A helical minibinder against a DUF3052 domain-containing protein

The target is a DUF3052 domain-containing protein from Actinomycetes, possibly a single domain of it, with this sequence: MPDLSALARKLQLKPGNTVWVWPPNSPAAEALLEDQQIPLADPNAADVALLFTADRTAAQNALTQFADALAATRAVWFIYVKGNRTDINRDTLHALLLEHGWRAISQVSYDGELSALRSRPLKPGESTPT

The binder is a 66-residue minibinder that starts as: MSRVEREKKRIRKIFNDLALAVQEAFSDHFMKYGFPGGPKGMEEEQDKVLVALEREEARLLREAEQ

Structure prediction before any mutation:
Amino acid sequence: MPDLSALARKLQLKPGNTVWVWPPNSPAAEALLEDQQIPLADPNAADVALLFTADRTAAQNALTQFADALAATRAVWFIYVKGNRTDINRDTLHALLLEHGWRAISQVSYDGELSALRSRPLKPGESTPT
Amino acid sequence: MSRVEREKKRIRKIFNDLALAVQEAFSDHFMKYGFPGGPKGMEEEQDKVLVALEREEARLLREAEQ
């Protein structure tokens, strides 16, 4: 059984934080937010963003459509299906992030099916690890 | 914003920055050297550090209210 309190900690969801979930109504997000009593907020106001990206196209759309909001969000998580069952995995997601001026900085297991990859915009002049 | 709330905001910022730094350090190390037990082993060790940060943050936030 997933420990939703531990998951919230790993996702950097702290007391009083708000969350933006994209796309809306993701069941894995609802379970966490309900259990941990975490309120939703708009993309421009949320402390943490949980982006359930089913495939490369979804991740690319999020990076282009919400660039400014995500850049202002403290903790941004791209959540994807484990086991290379889609066209997205940690390596291909990291490459996509770099194409958009972002980098991966931490991965945690969300549950038995999903991984979460924290990412942020590259800093000016930052060399990326390979 | 009250004095207590300003102090709590500063405490939260310190620990938000520390958590990010910890995550970056583990990720950079893993990318260069790997880690015993692979990604899962790294996640477990990273979580131990993040739990310790959470405990200290909570203590300081409680002290700020006193």

The site includes a target strand running from I105 to S109, together with the basic residues R9, K10, K14, R74, R103, R118 and R120. The binder meets it with two helices. Each variant is made from, and compared with, the best design so far, called the parent. All structures and effects described here are predictions from a model, untested by experiment.

Carrying E24Q and E57R, the design probably binds more weakly than the parent. On the first helix, E24 lies against target I105 and forms a salt bridge with R120, whereas glutamine finds no lasting partner. On the second, E57 pairs with target K14, whereas arginine sits against the like-charged R9. The binder also takes a different pose. Lost charge pairing is a likely cause, though neither swap can be singled out.

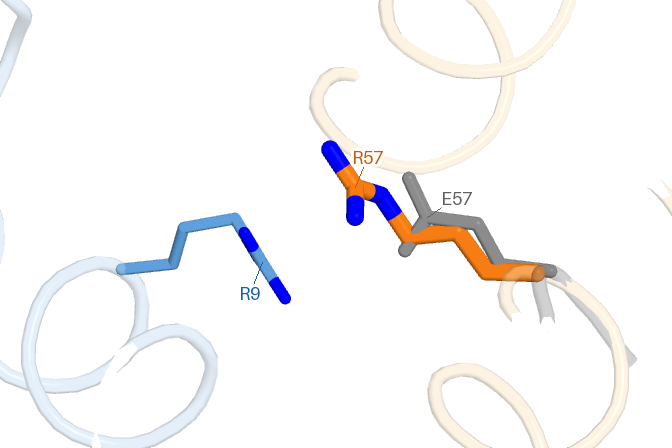
E57R near target R9, with the old binder laid onto the new pose, the old side chain gray, the new one orange and target residues blue. Each close-up shows one of several predicted models, with close polar atoms joined by dashes; only those that persist from model to model count as bonds in the text.

In the model, A19L seems to leave affinity lower. The first-helix alanine only grazes target Q12, while leucine rests on R9. The binder shifts, losing the hydrogen bond of N16 and the packing of E57 with target K14, and the salt bridge of E54 with target R9. The larger side chain may not fit the original arrangement.

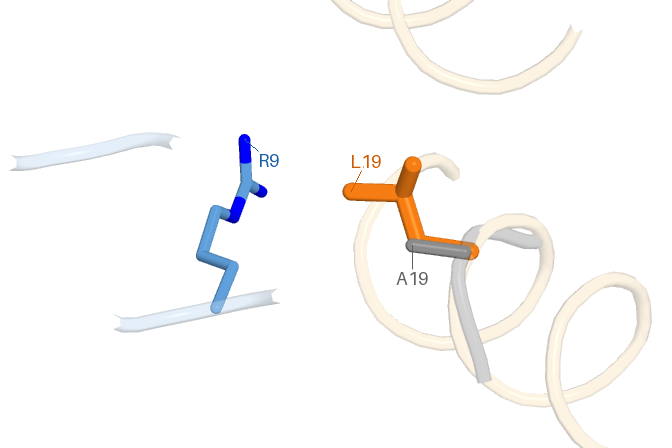
A19L beside target R9.

For N16G with E43D, the prediction is greatly reduced binding. In the parent, first-helix N16 hydrogen-bonds to target K14 and leans on R74, while second-helix E43 pairs with target K10, touches V108 and hydrogen-bonds to the S109 backbone. The variant cannot be placed reliably. Glycine removes a side chain and may loosen the helix, and aspartate has less reach than glutamate, so either could contribute.

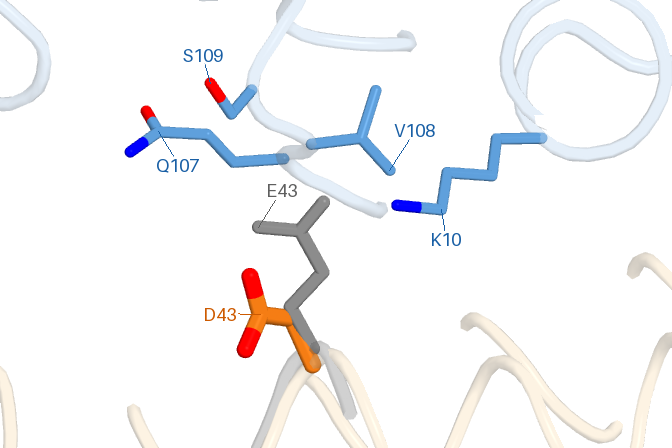
E43D laid onto the parent's pose, with target K10, Q107, V108 and S109.

Here E57Y is examined, and computed binding is diminished. Tyrosine still lies against target K14 but cannot form the glutamate's salt bridge, and binder V51 loses contact with target R9. Packing alone apparently does not replace the charge.

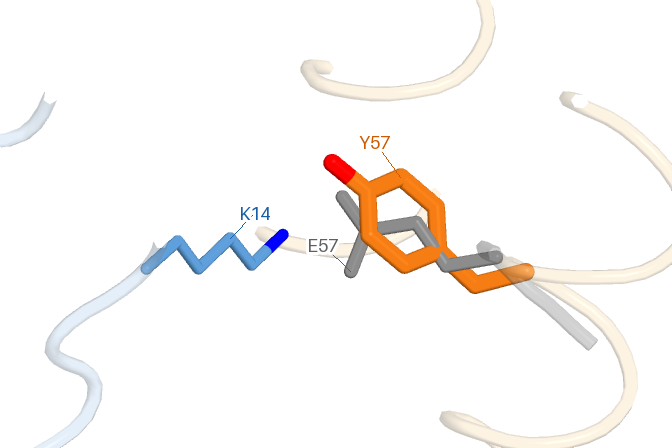
E57Y beside target K14.

D28S and E57N together are expected to lower affinity sharply. D28 on the first helix pairs with target R103, as E57 does with target K14. With both acids replaced by neutral residues, no dependable binding arrangement emerges. The lost salt bridges may be responsible, in unknown proportions.

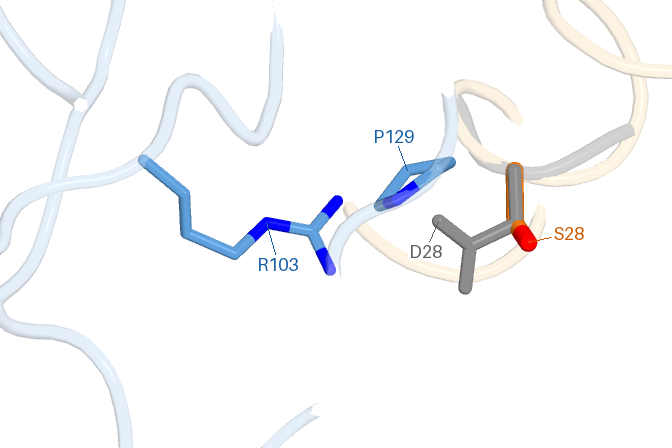
D28S laid onto the parent's pose, with target R103 and P129.

Carrying E43H, the design probably binds about as well as the parent, which is retained. Histidine gives up the contacts with target K10, V108 and S109 and merely brushes Q107. Binder V51 also leaves target R9, but binder Q23 gains a hydrogen bond to target S106, and binder E24 a salt bridge to target K123. These gains may offset the losses.

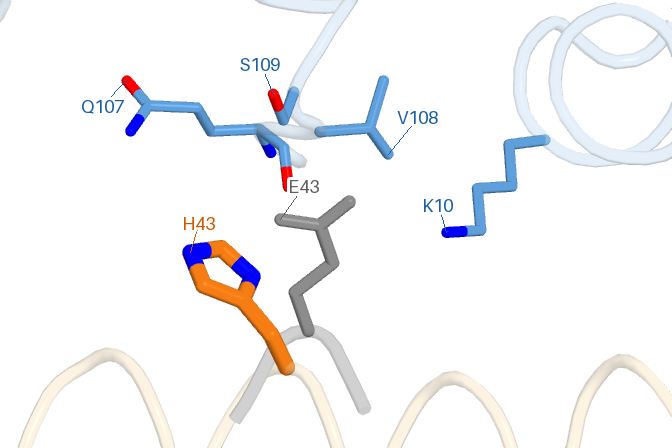
E43H with target K10, Q107, V108 and S109.

It would seem that E43R leaves predicted affinity far lower. The model finds no convincing placement for this variant. Arginine brings a positive charge where glutamate pairs with target K10, so repulsion or its greater length could explain why it fares worse than the mostly neutral histidine.

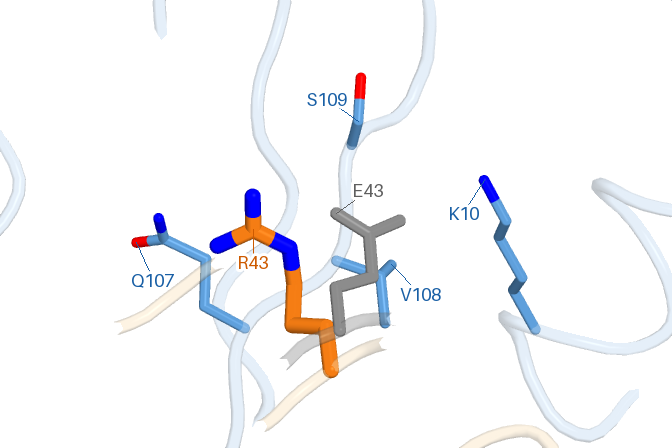
E43R with target K10, Q107, V108 and S109.

For Q23E, the prediction is a large loss of binding. Q23, on the first helix, rests on target S106 and hydrogen-bonds to R118, and the variant has no reliable pose. An acid might seem suited to a neighboring arginine, so these contacts do not readily explain the result. Possibly the position needs the amide's hydrogen-bond donor, or is too enclosed for a charge.

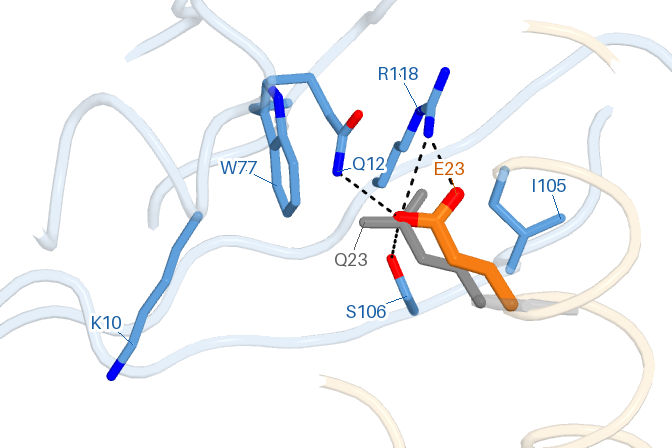
Q23E among target K10, Q12, W77, I105, S106 and R118.

Here the swap is A19N, and modelled binding is greatly diminished. Alanine makes only glancing contact with target Q12, and with asparagine the binder's placement becomes uncertain. Since a nonpolar and a polar replacement both do poorly, small size may be what counts, with asparagine's weak helix preference an added cost.

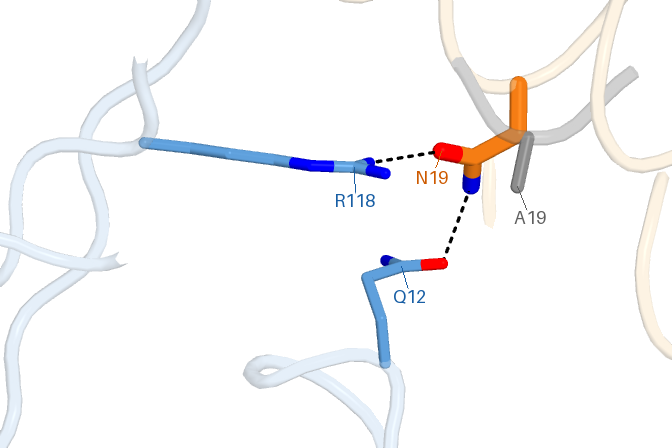
A19N near target Q12 and R118.

F15L in the binder's first helix is expected to lower affinity. Phenylalanine and leucine both just skim target K14, so the contacts offer no explanation.

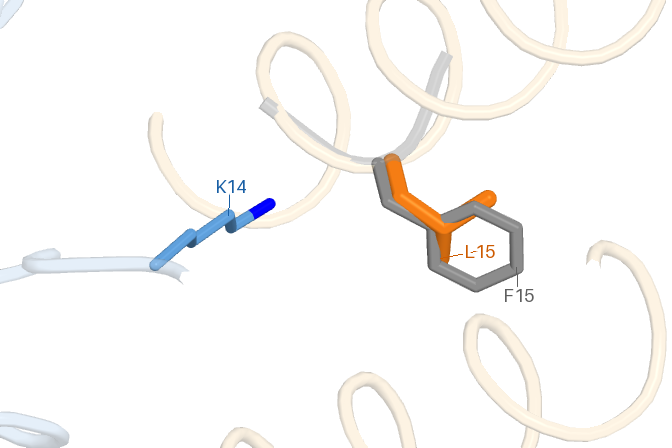
F15L near target K14.

Carrying L20E and Q46E, the design probably binds more strongly, and it becomes the parent. On the first helix, L20 rests on target I105. Glutamate keeps that contact, lies along R118 and forms salt bridges with R118 and R120. On the second helix, Q46E trades a hydrogen bond to target S106 for a faint touch. Binder Q23 gains a hydrogen bond to the target K10 backbone, and binder E24 pairs with target R103 while nearing the like-charged E126. Binder E57 loses its packing against target K14. The new charge pairing at position 20 is the likeliest benefit, although the swaps are not tested apart.

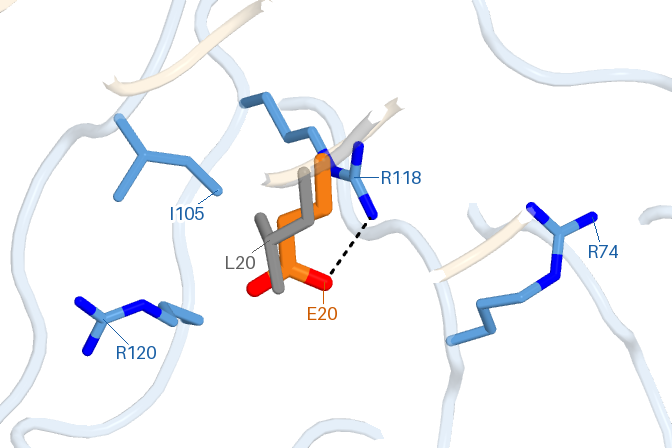
L20E with target R74, I105, R118 and R120.

D47H with L50V appears to leave computed affinity much lower. On the parent's second helix, D47 pairs with target R9 and touches K10, while L50 lies against that same arginine. The variant cannot be positioned with confidence. Removing the acid and shortening the nonpolar side chain could each weaken the hold on R9.

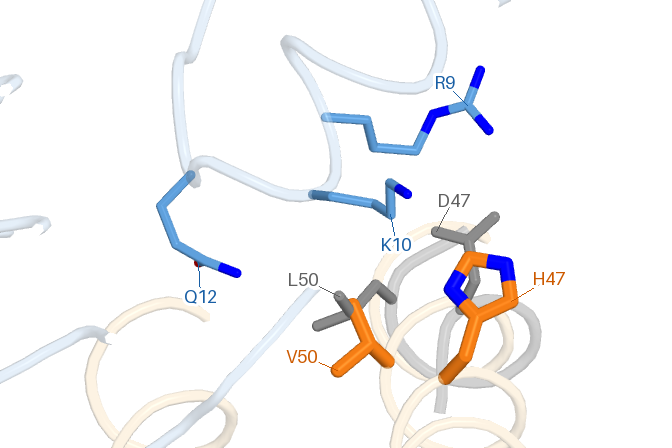
D47H and L50V with target R9, K10 and Q12.

For A52I, the prediction is enhanced binding, and the swap is carried forward. Neither alanine nor isoleucine at this second-helix position makes lasting contact with the target, so the interface does not account for the gain. An effect on the binder's own packing is possible.

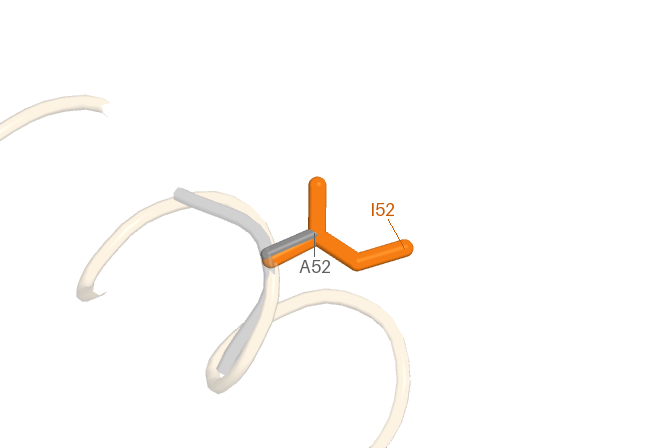
A52I, with no target residue close enough to be drawn.

Here E20Y is examined, and predicted binding falls steeply. Glutamate touches target I105 and pairs with R118 and R120, whereas the tyrosine variant yields no trustworthy pose. A bulky, neutral ring cannot make those salt bridges. Because the earlier leucine is accommodated without them, size or shape probably matters too.

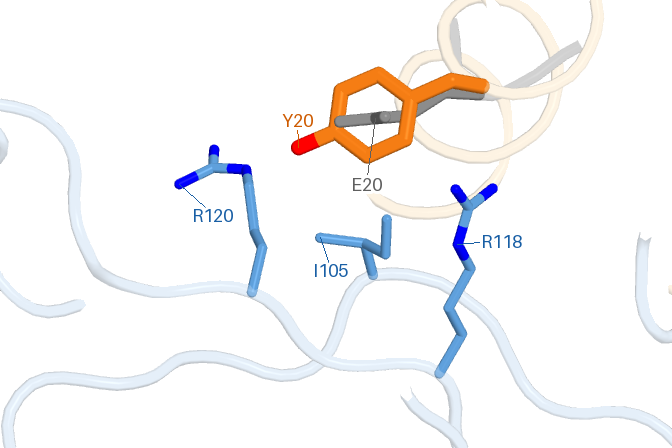
E20Y with target I105, R118 and R120.

Q23P is expected to lower affinity greatly. The parent's glutamine rests on target S106 and hydrogen-bonds to R118 and the K10 backbone, and without it the binder finds no clear placement. Proline cannot make those side-chain bonds and tends to disrupt a helix. Together with Q23E, this suggests a specific need for the neutral amide.

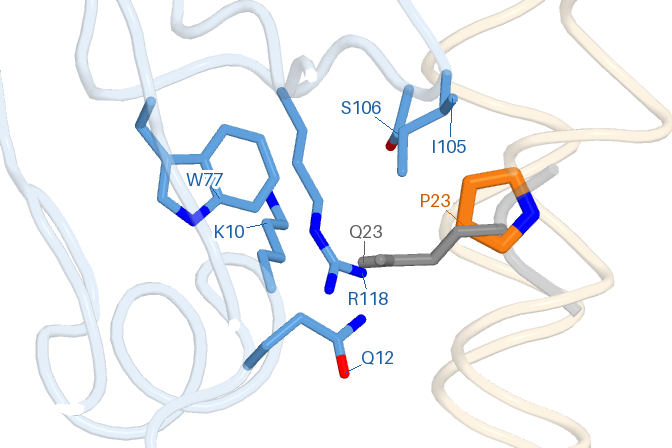
Q23P among target K10, Q12, W77, I105, S106 and R118.

Carrying L50H and V51A, the design is probably a far weaker binder than the parent. Both original second-helix residues press against target R9, whereas histidine only grazes Q12 and alanine has no steady partner. Binder Q23 loses its hydrogen bond to the target K10 backbone, binder D47 its packing against that lysine, and binder E24 its salt bridge to target R103. Nonpolar contact along the arginine may thus help seat the wider interface, though the swaps' separate effects are unknown.

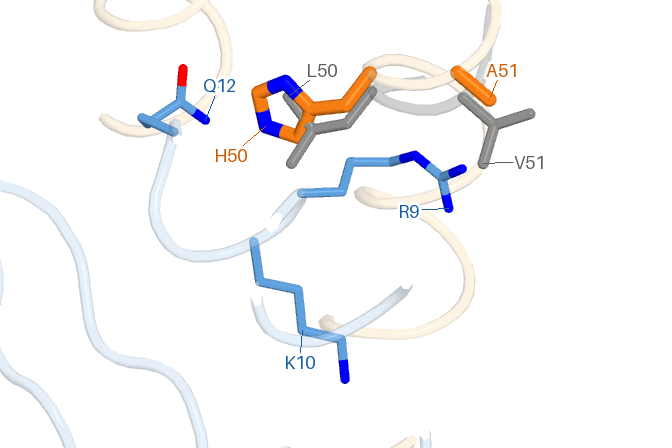
L50H and V51A with target R9, K10 and Q12.

It would seem that N16D leaves predicted affinity higher, and this variant becomes the parent. Asparagine hydrogen-bonds to target K14 and leans on R74. Aspartate, of nearly the same shape, keeps the R74 contact and forms salt bridges with both, while binder A19 settles against target Q12. Adding charge without bulk plausibly suits this basic patch.

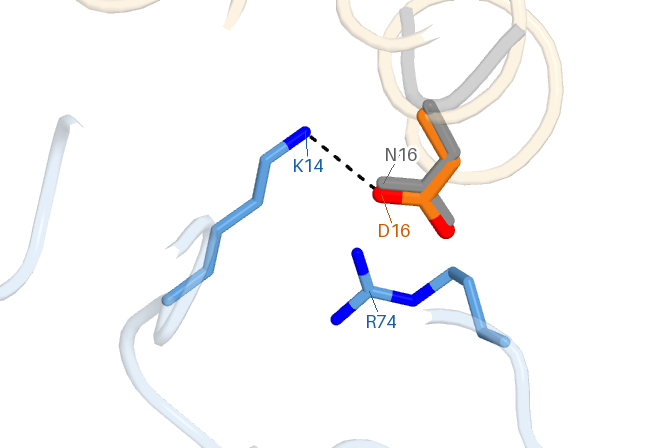
N16D with target K14 and R74.

For D28T, the prediction is essentially unchanged binding, and the parent stays. Threonine loses the salt bridge to target R103 and finds no stable replacement. Binder E43 gains packing against target S109, while binder A19 loses it against target Q12. The bridge appears dispensable, perhaps because binder E24 also pairs with R103.

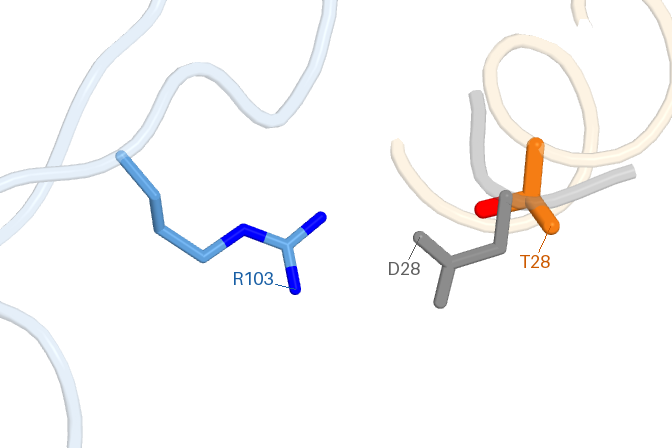
D28T near target R103.

The best design overall carries N16D, L20E, Q46E and A52I. It is predicted to bind far better than the starting design, with a confidently modelled interface, and its sequence is: MSRVEREKKRIRKIFDDLAEAVQEAFSDHFMKYGFPGGPKGMEEEEDKVLVILEREEARLLREAEQ

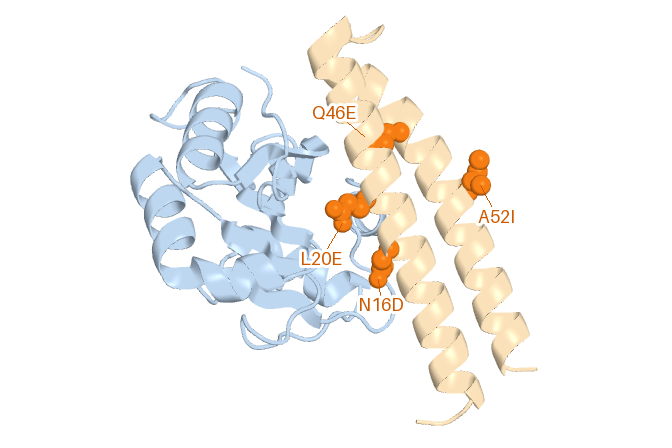
The final complex, with the target pale blue, the binder pale orange and the side chains changed by N16D, L20E, Q46E and A52I as orange spheres.

Against this target, the predictions favor acids placed to meet particular basic side chains. On the binder's first helix, D16 faces target K14 and R74, E20 covers target I105 and pairs with R118, and E24 reaches target R103 and R120. On the second, D47 and E54 pair with target R9, and E57 with target K14. Single swaps support positions 16, 20 and 57 most directly. The predictions also favor a small alanine at binder position 19, a neutral glutamine at 23, and nonpolar side chains at 50 and 51 against target R9. Phenylalanine at 15 and isoleucine at 52 are preferred for reasons the contacts do not reveal, while 28 tolerates threonine and 43 histidine. The changes to avoid are added bulk at 19, tyrosine at 20, an acid or proline at 23, arginine at 43, and stripping away the contacts around target R9.